A binder for this site on the NusA-like transcription termination signal-binding factor, from unclassified archaea, faces a mixed chemical problem. Hydrophobic side chains on a helix and a strand lie near a proline-containing loop, with positively charged residues scattered around them. A nanobody has to cover the nonpolar surface without stranding polar groups or burying unpaired charges.

Target sequence: MTNVRIKLDTQTIQNLALFEKVTKASVKDCIEKDDEIIFIIDKKDFGKAIGRNGSNVKKMEQKLRKKVTLLKFDSNPEKFAENLLKPVPVKKASIENNDENQKILNIVIKSSQRAFPSKKVKKTKTLLKKYFPEIQEVIIRV

Starting nanobody: QVQLVESGGGLVQAGGSLRLSCAASGSIDGVEQSGWYRQAPGKQRELVAAIDYISETAYADSVKGRFTLSRDNAKNTVYLQMNSLKPEDTAVYYCNVEAVDDYWGQGTQVTVSS

The two are predicted to dock like this:
């Protein structure tokens, strides 16, 4: 029996329960940051989680008094990368093996805009490695 | 059977402006993203502008600073304000709503004369 529970674990459980009660959507993960809560949602339930005109997101933000961000999970890492980078379109995504037979995820985005934030690139790489540990490296280029 | 109705296209001189509208005939649940694509003759359809459910936007590099996407959720409508138009902007413009299903308008012609 795990008895090492801290305030963050309790808050996370409450956030997940509230989200599922409000949206009826399956939640894969919940990541809480300073003024933001990120919910990772099964792709089949993503629309349900958003609700009509984002009504469920707005309701969650009111109840949690934090920004709520939903990210659409996909078991295909190429598709998950596409979902994480939206609304920036992905031109091409492919998995290739390097000379050491390690999997590399290559992503080409359709944007030369300087404003594409390095934080979004870092977040995308972090989440891809979290859910797809078999991928040795994620390369995102223009 | 929700349909997207585009309006506001037409012929305009270079340097001019147009405003495109895309109204949904009813509510669409779970809208992830809405936006505009365009297709010029002999070219692939390309994203012009998109706005997601948390109002984050993306624009094609060729239109940044000239085009502005906005949304009126009460009217189920998205708008594309197109300023400083160039002949290279000539294309059929398509409204797109991505949800559980993927919805597309029939397209509206924008022609920019030099």
């Amino acid at each position: 029996m795990t008895n090492v529970r801290i305030k963050l674990d309790t808050q996370t459980i409450q956030n997940l329960a509230l989200f599922e009660k409000v949206t009826k959507a399956s939640v894969k993960d919940c990541i809480e940051k300073d003024d933001e809560i990120i919910f990772i949602i099964d792709k089949k339930d993503f629309g349900k989680a958003i609700g009509r005109n984002g009504s469920n997101v707005k309701k969650m933000e009111q109840k949690l008094r934090k920004k709520v961000t939903l990210l659409k999970f996909d078991s295909n890492p190429e598709k998950f990368a596409e979902n994480l980078l939206k609304p920036v379109p992905v031109k091409k995504a492919s998995i290739e093996n390097n000379d050491e037979n390690q999997k590399i995820l290559n992503i080409v985005i359709k944007s030369s805009q300087r404003a594409f934030p390095s934080k979004k690139v870092k977040k995308t790489k972090t989440l891809l490695k979290k859910y797809f540990p078999e991928i040795q490296e994620v390369i995102i280029r223009v | 059977q929700v349909q997207l109705v585009e309006s506001g296209g037409g012929l305009v001189q270079a340097g001019g402006s147009l405003r495109l509208s895309c109204a949904a005939s009813g509510s669409i649940d779970g809208v992830e993203q809405s936006g505009w694509y365009r297709q010029a003759p002999g070219k692939q359809r390309e994203l012009v502008a998109a706005i997601d459910y948390i109002s984050e936007t993306a624009y094609a590099d060729s239109v940044k600073g000239r085009f502005t996407l906005s949304r009126d959720n009460a009217k189920n409508t998205v708008y594309l304000q197109m300023n400083s138009l160039k002949p290279e902007d000539t294309a059929v413009y398509y409204c797109n709503v991505e949800a559980v299903d993927d919805y597309w308008g029939q397209g509206t012609q924008v022609t920019v004369s030099s």

All structures and effects on binding described here are computational predictions, presumably reasonable but not measured. Numbering runs sequentially along each chain rather than following an antibody scheme. Swaps are always in the nanobody, whose binding loops are CDR1, CDR2 and CDR3, and target residues are identified as such.

In the starting model, which is the first running best, Tyr53 of CDR2 rests on target Ile50, Val57 and Leu70. Glu32, Glu56 and Glu98 form salt bridges with target Lys72, Lys120 and Lys86, respectively. Gln33 and Ala58 lie against target Pro87.

## Design 1: positions 30 and 52

Swapping glycine 30 to arginine in CDR1 and aspartate 52 to serine in CDR2 is predicted to diminish binding. Arg30 settles against target Gly47 and Lys48, which may put like charges uncomfortably close. Ser52 loses the aspartate's faint contact with target Pro87. Framework contacts with target Asn53 and Gln113 also disappear, and a new salt bridge from Asp29 to target Arg52 apparently does not compensate.

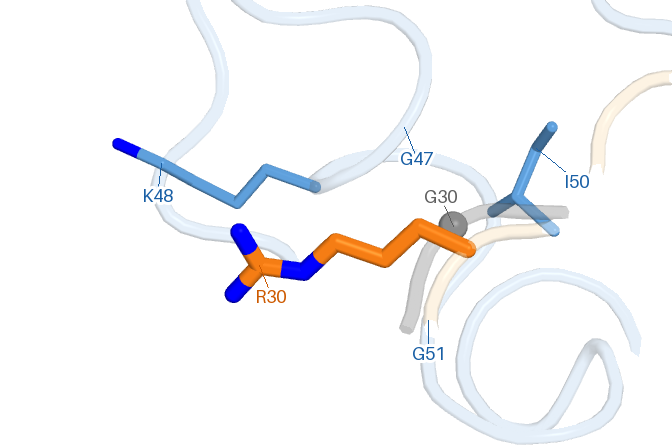
Glycine 30 to arginine near target Gly47, Lys48, Ile50 and Gly51, with the old side chain gray, the new one orange and target residues blue. Only one of the repeated predictions is pictured each time, with dashes for its possible hydrogen bonds; only those that persist from model to model count as bonds in the text.

## Design 2: positions 50 and 52

With alanine 50 to phenylalanine and aspartate 52 to asparagine, both in CDR2, the design ranks worse. Like their predecessors, the new residues only graze the target loop around Pro87. Meanwhile Glu32 parts from target Ile50 and framework Leu47 from target Pro89, so the added bulk may disturb the fit without supplying useful packing.

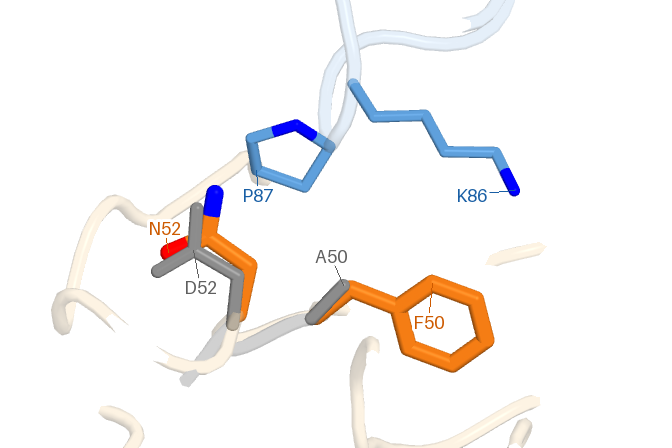
Aspartate 52 to asparagine and alanine 50 to phenylalanine beside target Lys86 and Pro87.

## Design 3: positions 33 and 52

Glutamine 33 to valine in CDR1, together with aspartate 52 to threonine, raises predicted affinity. Val33 leans on target Lys86 instead of Pro87, while Thr52 packs against the proline that aspartate only brushed. A small, neutral side chain with a methyl group plausibly suits that nonpolar ring, although this pairing cannot apportion the gain. Both swaps enter the running best, despite the loss of contacts between Glu32 and target Ile50 and between framework Lys64 and target Gln113.

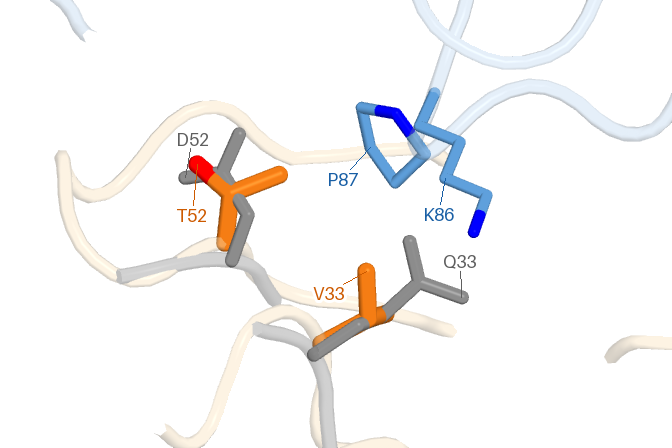
Glutamine 33 to valine and aspartate 52 to threonine next to target Lys86 and Pro87.

## Design 4: positions 52 and 53

Threonine 52 to leucine and tyrosine 53 to phenylalanine make the design rank far worse. No reliable binding arrangement emerges, so new contacts cannot be read. Leucine may be too large for the space beside target Pro87, and phenylalanine lacks the hydroxyl available for hydrogen bonding to the backbone of target Leu70. This design alone cannot separate the two explanations.

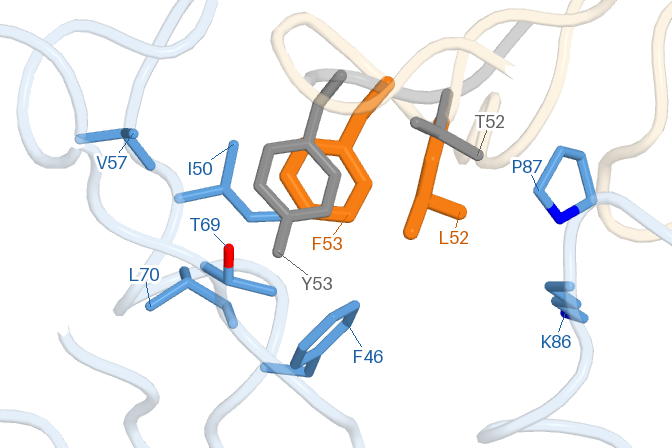
Tyrosine 53 to phenylalanine and threonine 52 to leucine, with target Phe46, Ile50, Val57, Leu70 and Pro87.

## Design 5: positions 53, 54 and 57

Predicted affinity rises with tyrosine 53 to phenylalanine, isoleucine 54 to glutamine and threonine 57 to isoleucine, all in CDR2. Phe53 keeps the packing on target Ile50, Val57 and Leu70 and adds Phe46. Gln54, where isoleucine made only glancing contact, lies against target Thr69 and hydrogen bonds to the backbone of target Val68 and Leu70. Ile57 remains peripheral.

The work seems to be divided anew, with the ring covering the hydrophobic patch and the amide taking over the tyrosine's polar role, though no swap is isolated. Since phenylalanine is accommodated here, Leu52 becomes the likelier cause of the previous drop. All three swaps are carried forward.

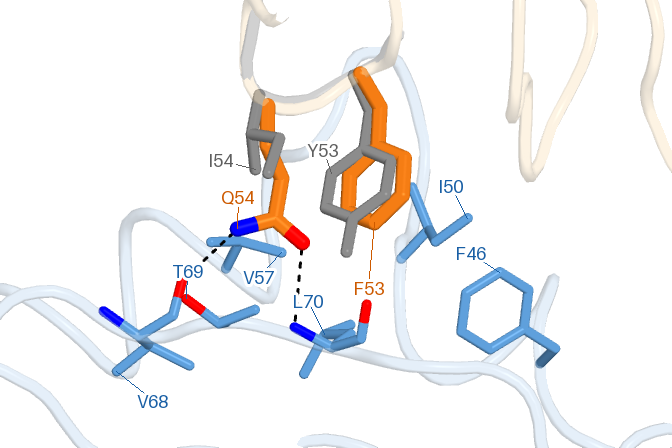
Tyrosine 53 to phenylalanine and isoleucine 54 to glutamine among target Phe46, Ile50, Val57, Val68, Thr69 and Leu70.

## Design 6: positions 31 and 50

Valine 31 to phenylalanine in CDR1 and alanine 50 to leucine are predicted to diminish binding sharply. Phe31 reaches target Asn53, but framework Asn73 loses its contact there and Ser27 its hydrogen bond to target Arg52. Leu50 still only skims target Pro87. The ring may displace its neighbors, although these contact changes do not fully explain so large a fall.

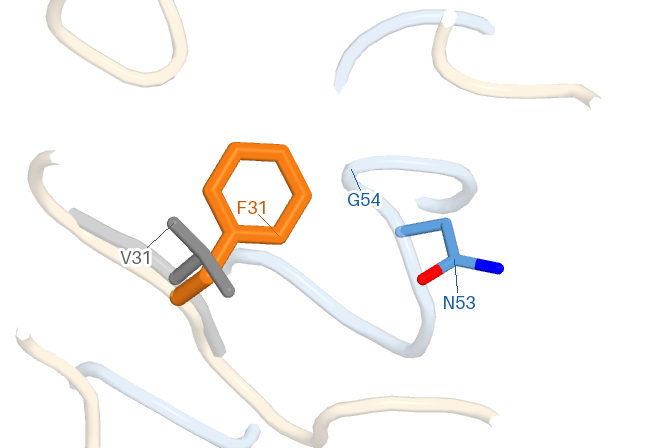
Valine 31 to phenylalanine near target Asn53 and Gly54.

## Design 7: positions 27, 33 and 53

The combination of serine 27 to threonine in CDR1, valine 33 to threonine and phenylalanine 53 to arginine ranks far worse. The model cannot place this nanobody with confidence. Both threonines are modest changes in shape, whereas arginine puts a charge where the ring met the target's hydrophobic patch, making it the leading suspect.

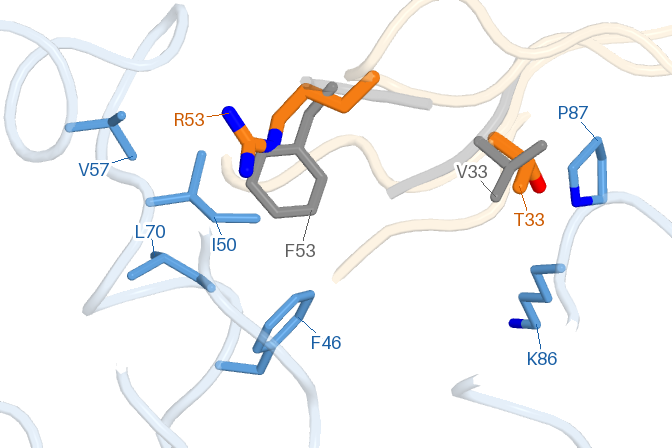
Phenylalanine 53 to arginine and valine 33 to threonine, with target Phe46, Ile50, Val57, Leu70, Lys86 and Pro87.

## Design 8: positions 27 and 58

Serine 27 to proline and alanine 58 to serine in CDR2 leave predicted affinity essentially unchanged. Pro27 trades a hydrogen bond to target Arg52 for packing against it, and Ser58 stays on target Pro87 while also touching Val88. The Ser27 hydrogen bond therefore looks dispensable. The running best is retained.

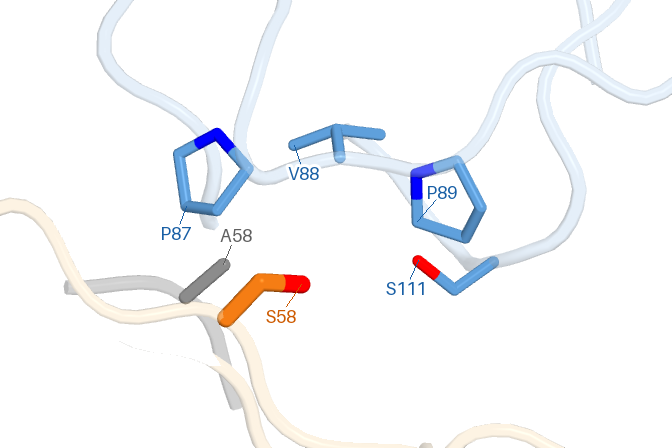
Alanine 58 to serine beside target Pro87, Val88, Pro89 and Ser111.

## Design 9: positions 27 and 53

Predicted affinity falls with serine 27 to glutamate and phenylalanine 53 to isoleucine. Ile53 leaves the hydrophobic patch and only grazes target Gly54, while Gln54 loses its hydrogen bond to target Leu70. Glu27 lies against target Asn53 rather than pairing with Arg52, and nearby nanobody residues form new hydrogen bonds to that asparagine. Hydrophobicity alone seems insufficient at position 53, where a ring's reach and shape probably matter.

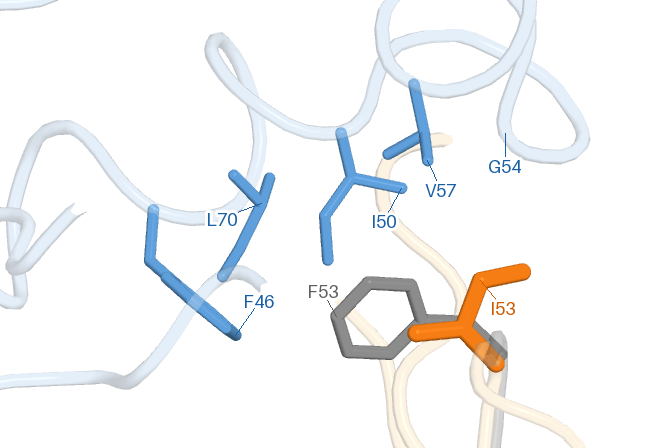
Phenylalanine 53 to isoleucine, with target Phe46, Ile50, Gly54, Val57 and Leu70.

## Design 10: positions 30, 32 and 51

Glycine 30 to arginine and glutamate 32 to isoleucine in CDR1, with isoleucine 51 to arginine in CDR2, cause a large fall in predicted affinity. Ile32 keeps the packing on target Phe46 but forfeits salt bridges to target Lys72 and Lys86. Arg30 touches target Gly47, and Arg51 scarcely reaches the target. Removing an acid while adding two bases probably works against this positively charged surface.

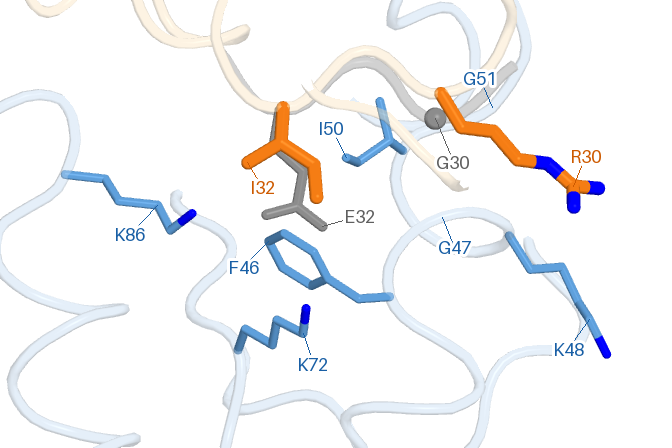
Glutamate 32 to isoleucine and glycine 30 to arginine near target Phe46, Gly47, Lys72 and Lys86.

## Design 11: positions 29, 53 and 56

With aspartate 29 to serine in CDR1, plus phenylalanine 53 to glycine and glutamate 56 to arginine in CDR2, the design ranks far worse. Its position on the target becomes uncertain. The swaps remove the acid paired with target Arg52, strip the ring from the hydrophobic patch and reverse the charge facing target Lys120. Any of these could contribute.

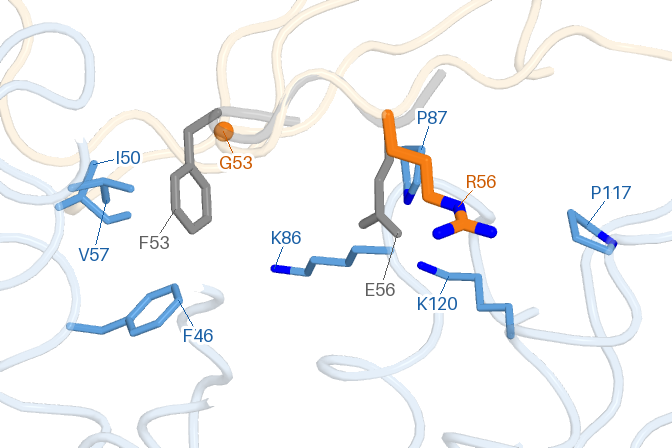
Glutamate 56 to arginine and phenylalanine 53 to glycine, laid onto the earlier design's pose, with target Phe46, Ile50, Val57 and Lys120.

## Design 12: positions 29 and 33

Aspartate 29 to histidine and valine 33 to leucine rank about level with the running best. His29 gives up the salt bridge to target Arg52 but packs against that residue and target Gly51. Leu33 contacts target Pro87 in place of Lys86. Either both changes are mild or their effects cancel, and neither is adopted.

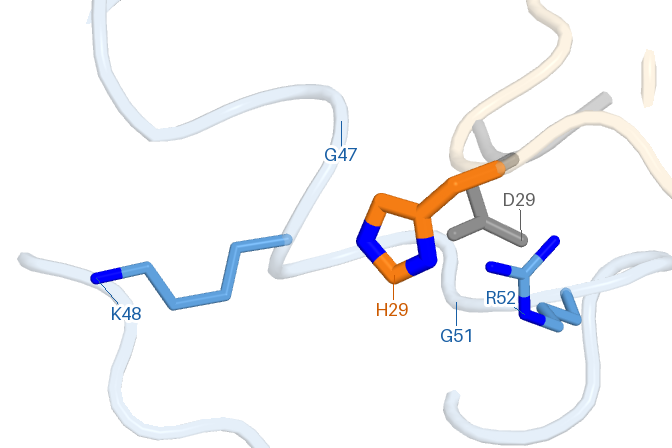
Aspartate 29 to histidine near target Gly47, Lys48, Gly51 and Arg52.

## Design 13: positions 29, 32 and 33

Swapping aspartate 29 to tryptophan, glutamate 32 to glutamine and valine 33 to tryptophan is predicted to diminish binding greatly. No dependable complex is obtained. CDR1 loses the charges that paired with target Arg52, Lys72 and Lys86 while acquiring two bulky rings, so weaker attraction and crowding are both plausible.

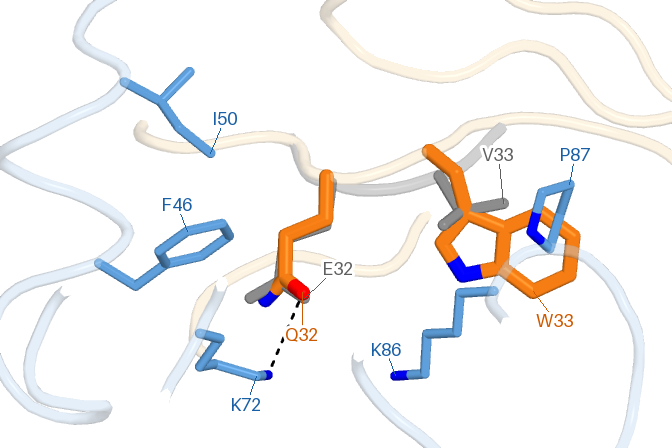
Glutamate 32 to glutamine and valine 33 to tryptophan, with target Phe46, Ile50, Lys72, Lys86 and Pro87.

## Design 14: positions 27, 31 and 58

Serine 27 to aspartate, valine 31 to glutamate and alanine 58 to asparagine lower predicted affinity. Asp27 shifts from target Arg52 to Asn53, which framework Asn73 no longer touches. Glu31 only brushes target Ile50, and Asn58 lies against target Pro87 and Val88. Neither new acid finds a salt bridge, suggesting that negative charge needs a well-placed partner even on a basic surface.

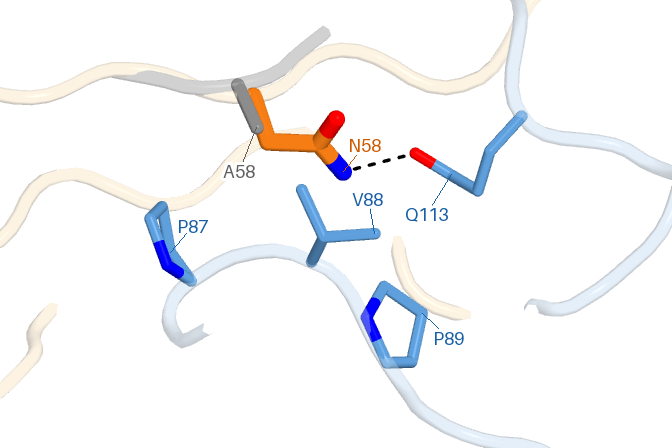
Alanine 58 to asparagine beside target Pro87, Val88, Pro89 and Gln113.

## Design 15: positions 55, 57 and 100

Predicted affinity holds roughly steady after serine 55 to glycine and isoleucine 57 to threonine in CDR2, with valine 100 to glutamate in CDR3. Positions 55 and 100 have no persistent target contact before or after, and position 57 still only skims target Pro87, though Gln54 loses its packing on target Thr69. The result hints that Ile57 contributed little to Design 5. The running best stands.

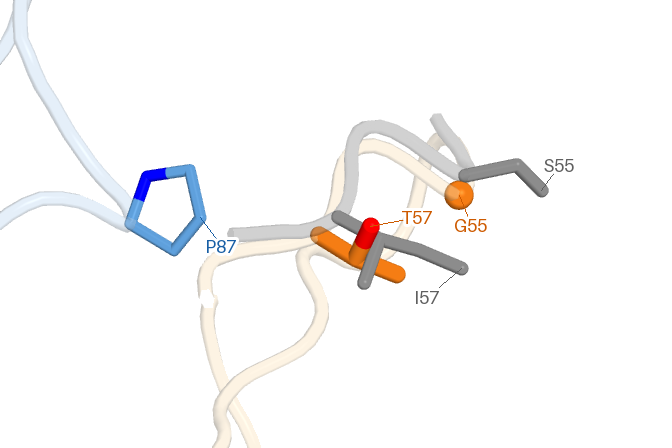
Isoleucine 57 to threonine and serine 55 to glycine, with target Pro87.

## Design 16: positions 31 and 98

Valine 31 to tyrosine and glutamate 98 to tryptophan in CDR3 rank far worse. The model finds no convincing placement. Tryptophan cannot replace the salt bridge to target Lys86, and an aromatic residue at position 31 again accompanies a large loss, so either swap could be responsible.

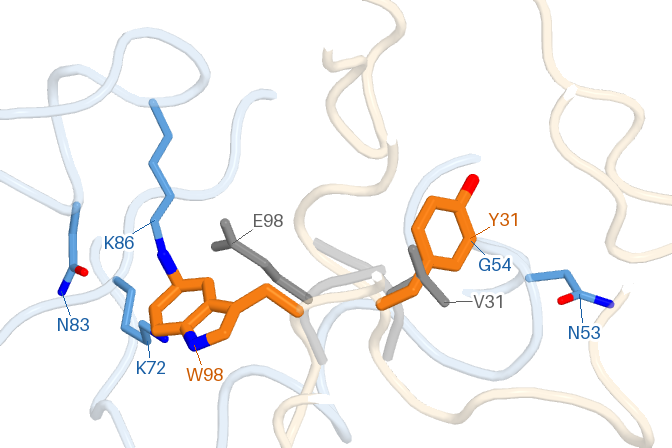
Valine 31 to tyrosine and glutamate 98 to tryptophan, with target Asn53, Gly54, Lys72 and Lys86.

## Design 17: position 33

Valine 33 to glutamine, which restores the starting residue, is predicted to boost binding. Gln33 packs on target Pro87 rather than Lys86, and neighboring Glu32 regains contact with target Ile50. Leucine also reached the proline without a net gain, so glutamine's polarity or its effect on Glu32 may matter too. This isolated swap suggests that Thr52 drove the improvement in Design 3, although the background has since changed. Gln33 joins the running best.

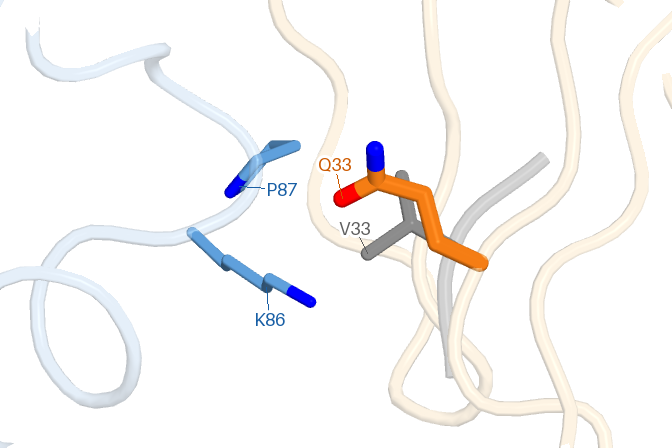
Valine 33 to glutamine next to target Lys86 and Pro87.

## Design 18: positions 54, 57 and 98

With glutamine 54 to valine, isoleucine 57 to serine and glutamate 98 to isoleucine, predicted affinity falls steeply. Val54 loses the packing on target Thr69 and the hydrogen bond to the backbone of target Leu70. Ile98 only grazes target Lys86, formerly its position's salt bridge partner. Ser57 stays peripheral, so the lost polar interactions are the likelier cause.

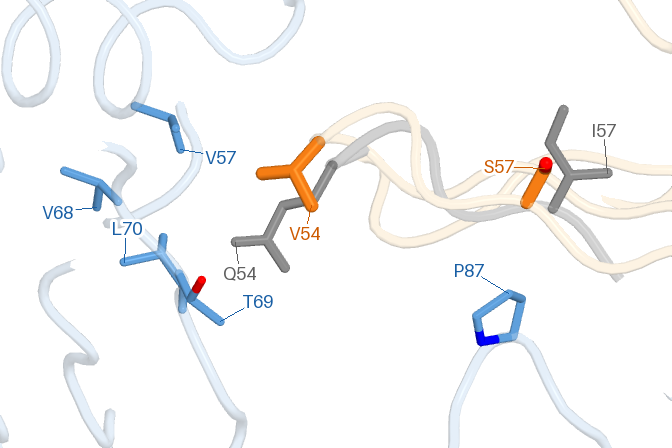
Glutamine 54 to valine and isoleucine 57 to serine, with target Val57, Val68, Thr69, Leu70 and Pro87.

## What the target wants

The overall best is Design 17, which ranks far better than the start and has a confidently modelled interface. It differs from the starting nanobody by Thr52, Phe53, Gln54 and Ile57.

Final nanobody: QVQLVESGGGLVQAGGSLRLSCAASGSIDGVEQSGWYRQAPGKQRELVAAITFQSEIAYADSVKGRFTLSRDNAKNTVYLQMNSLKPEDTAVYYCNVEAVDDYWGQGTQVTVSS

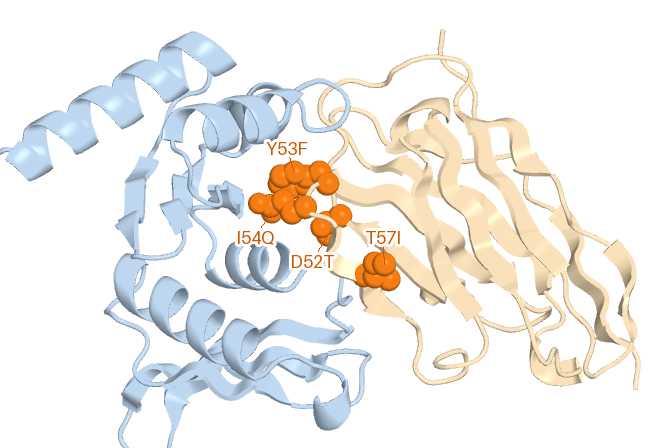
The final complex, with the target pale blue, the nanobody pale orange and side chains that differ from the start as orange spheres.

The predictions favor an aromatic ring at nanobody position 53, covering target Phe46, Ile50, Val57 and Leu70, with Gln54 beside it hydrogen bonding to the target strand's backbone. Against target Pro87, they favor compact Thr52, Gln33 and a small residue at position 58. They also favor keeping Glu32, Glu56 and Glu98 opposite target Lys72, Lys120 and Lys86, although these acids were only ever replaced alongside other swaps.

Positions 27, 29, 55, 57 and 100 appear more forgiving, each accepting at least one alternative. Designs rank worse when they lose the ring at position 53, add bulk at positions 31, 50 or 52, bring arginine toward this basic surface, or add acids that find no partner.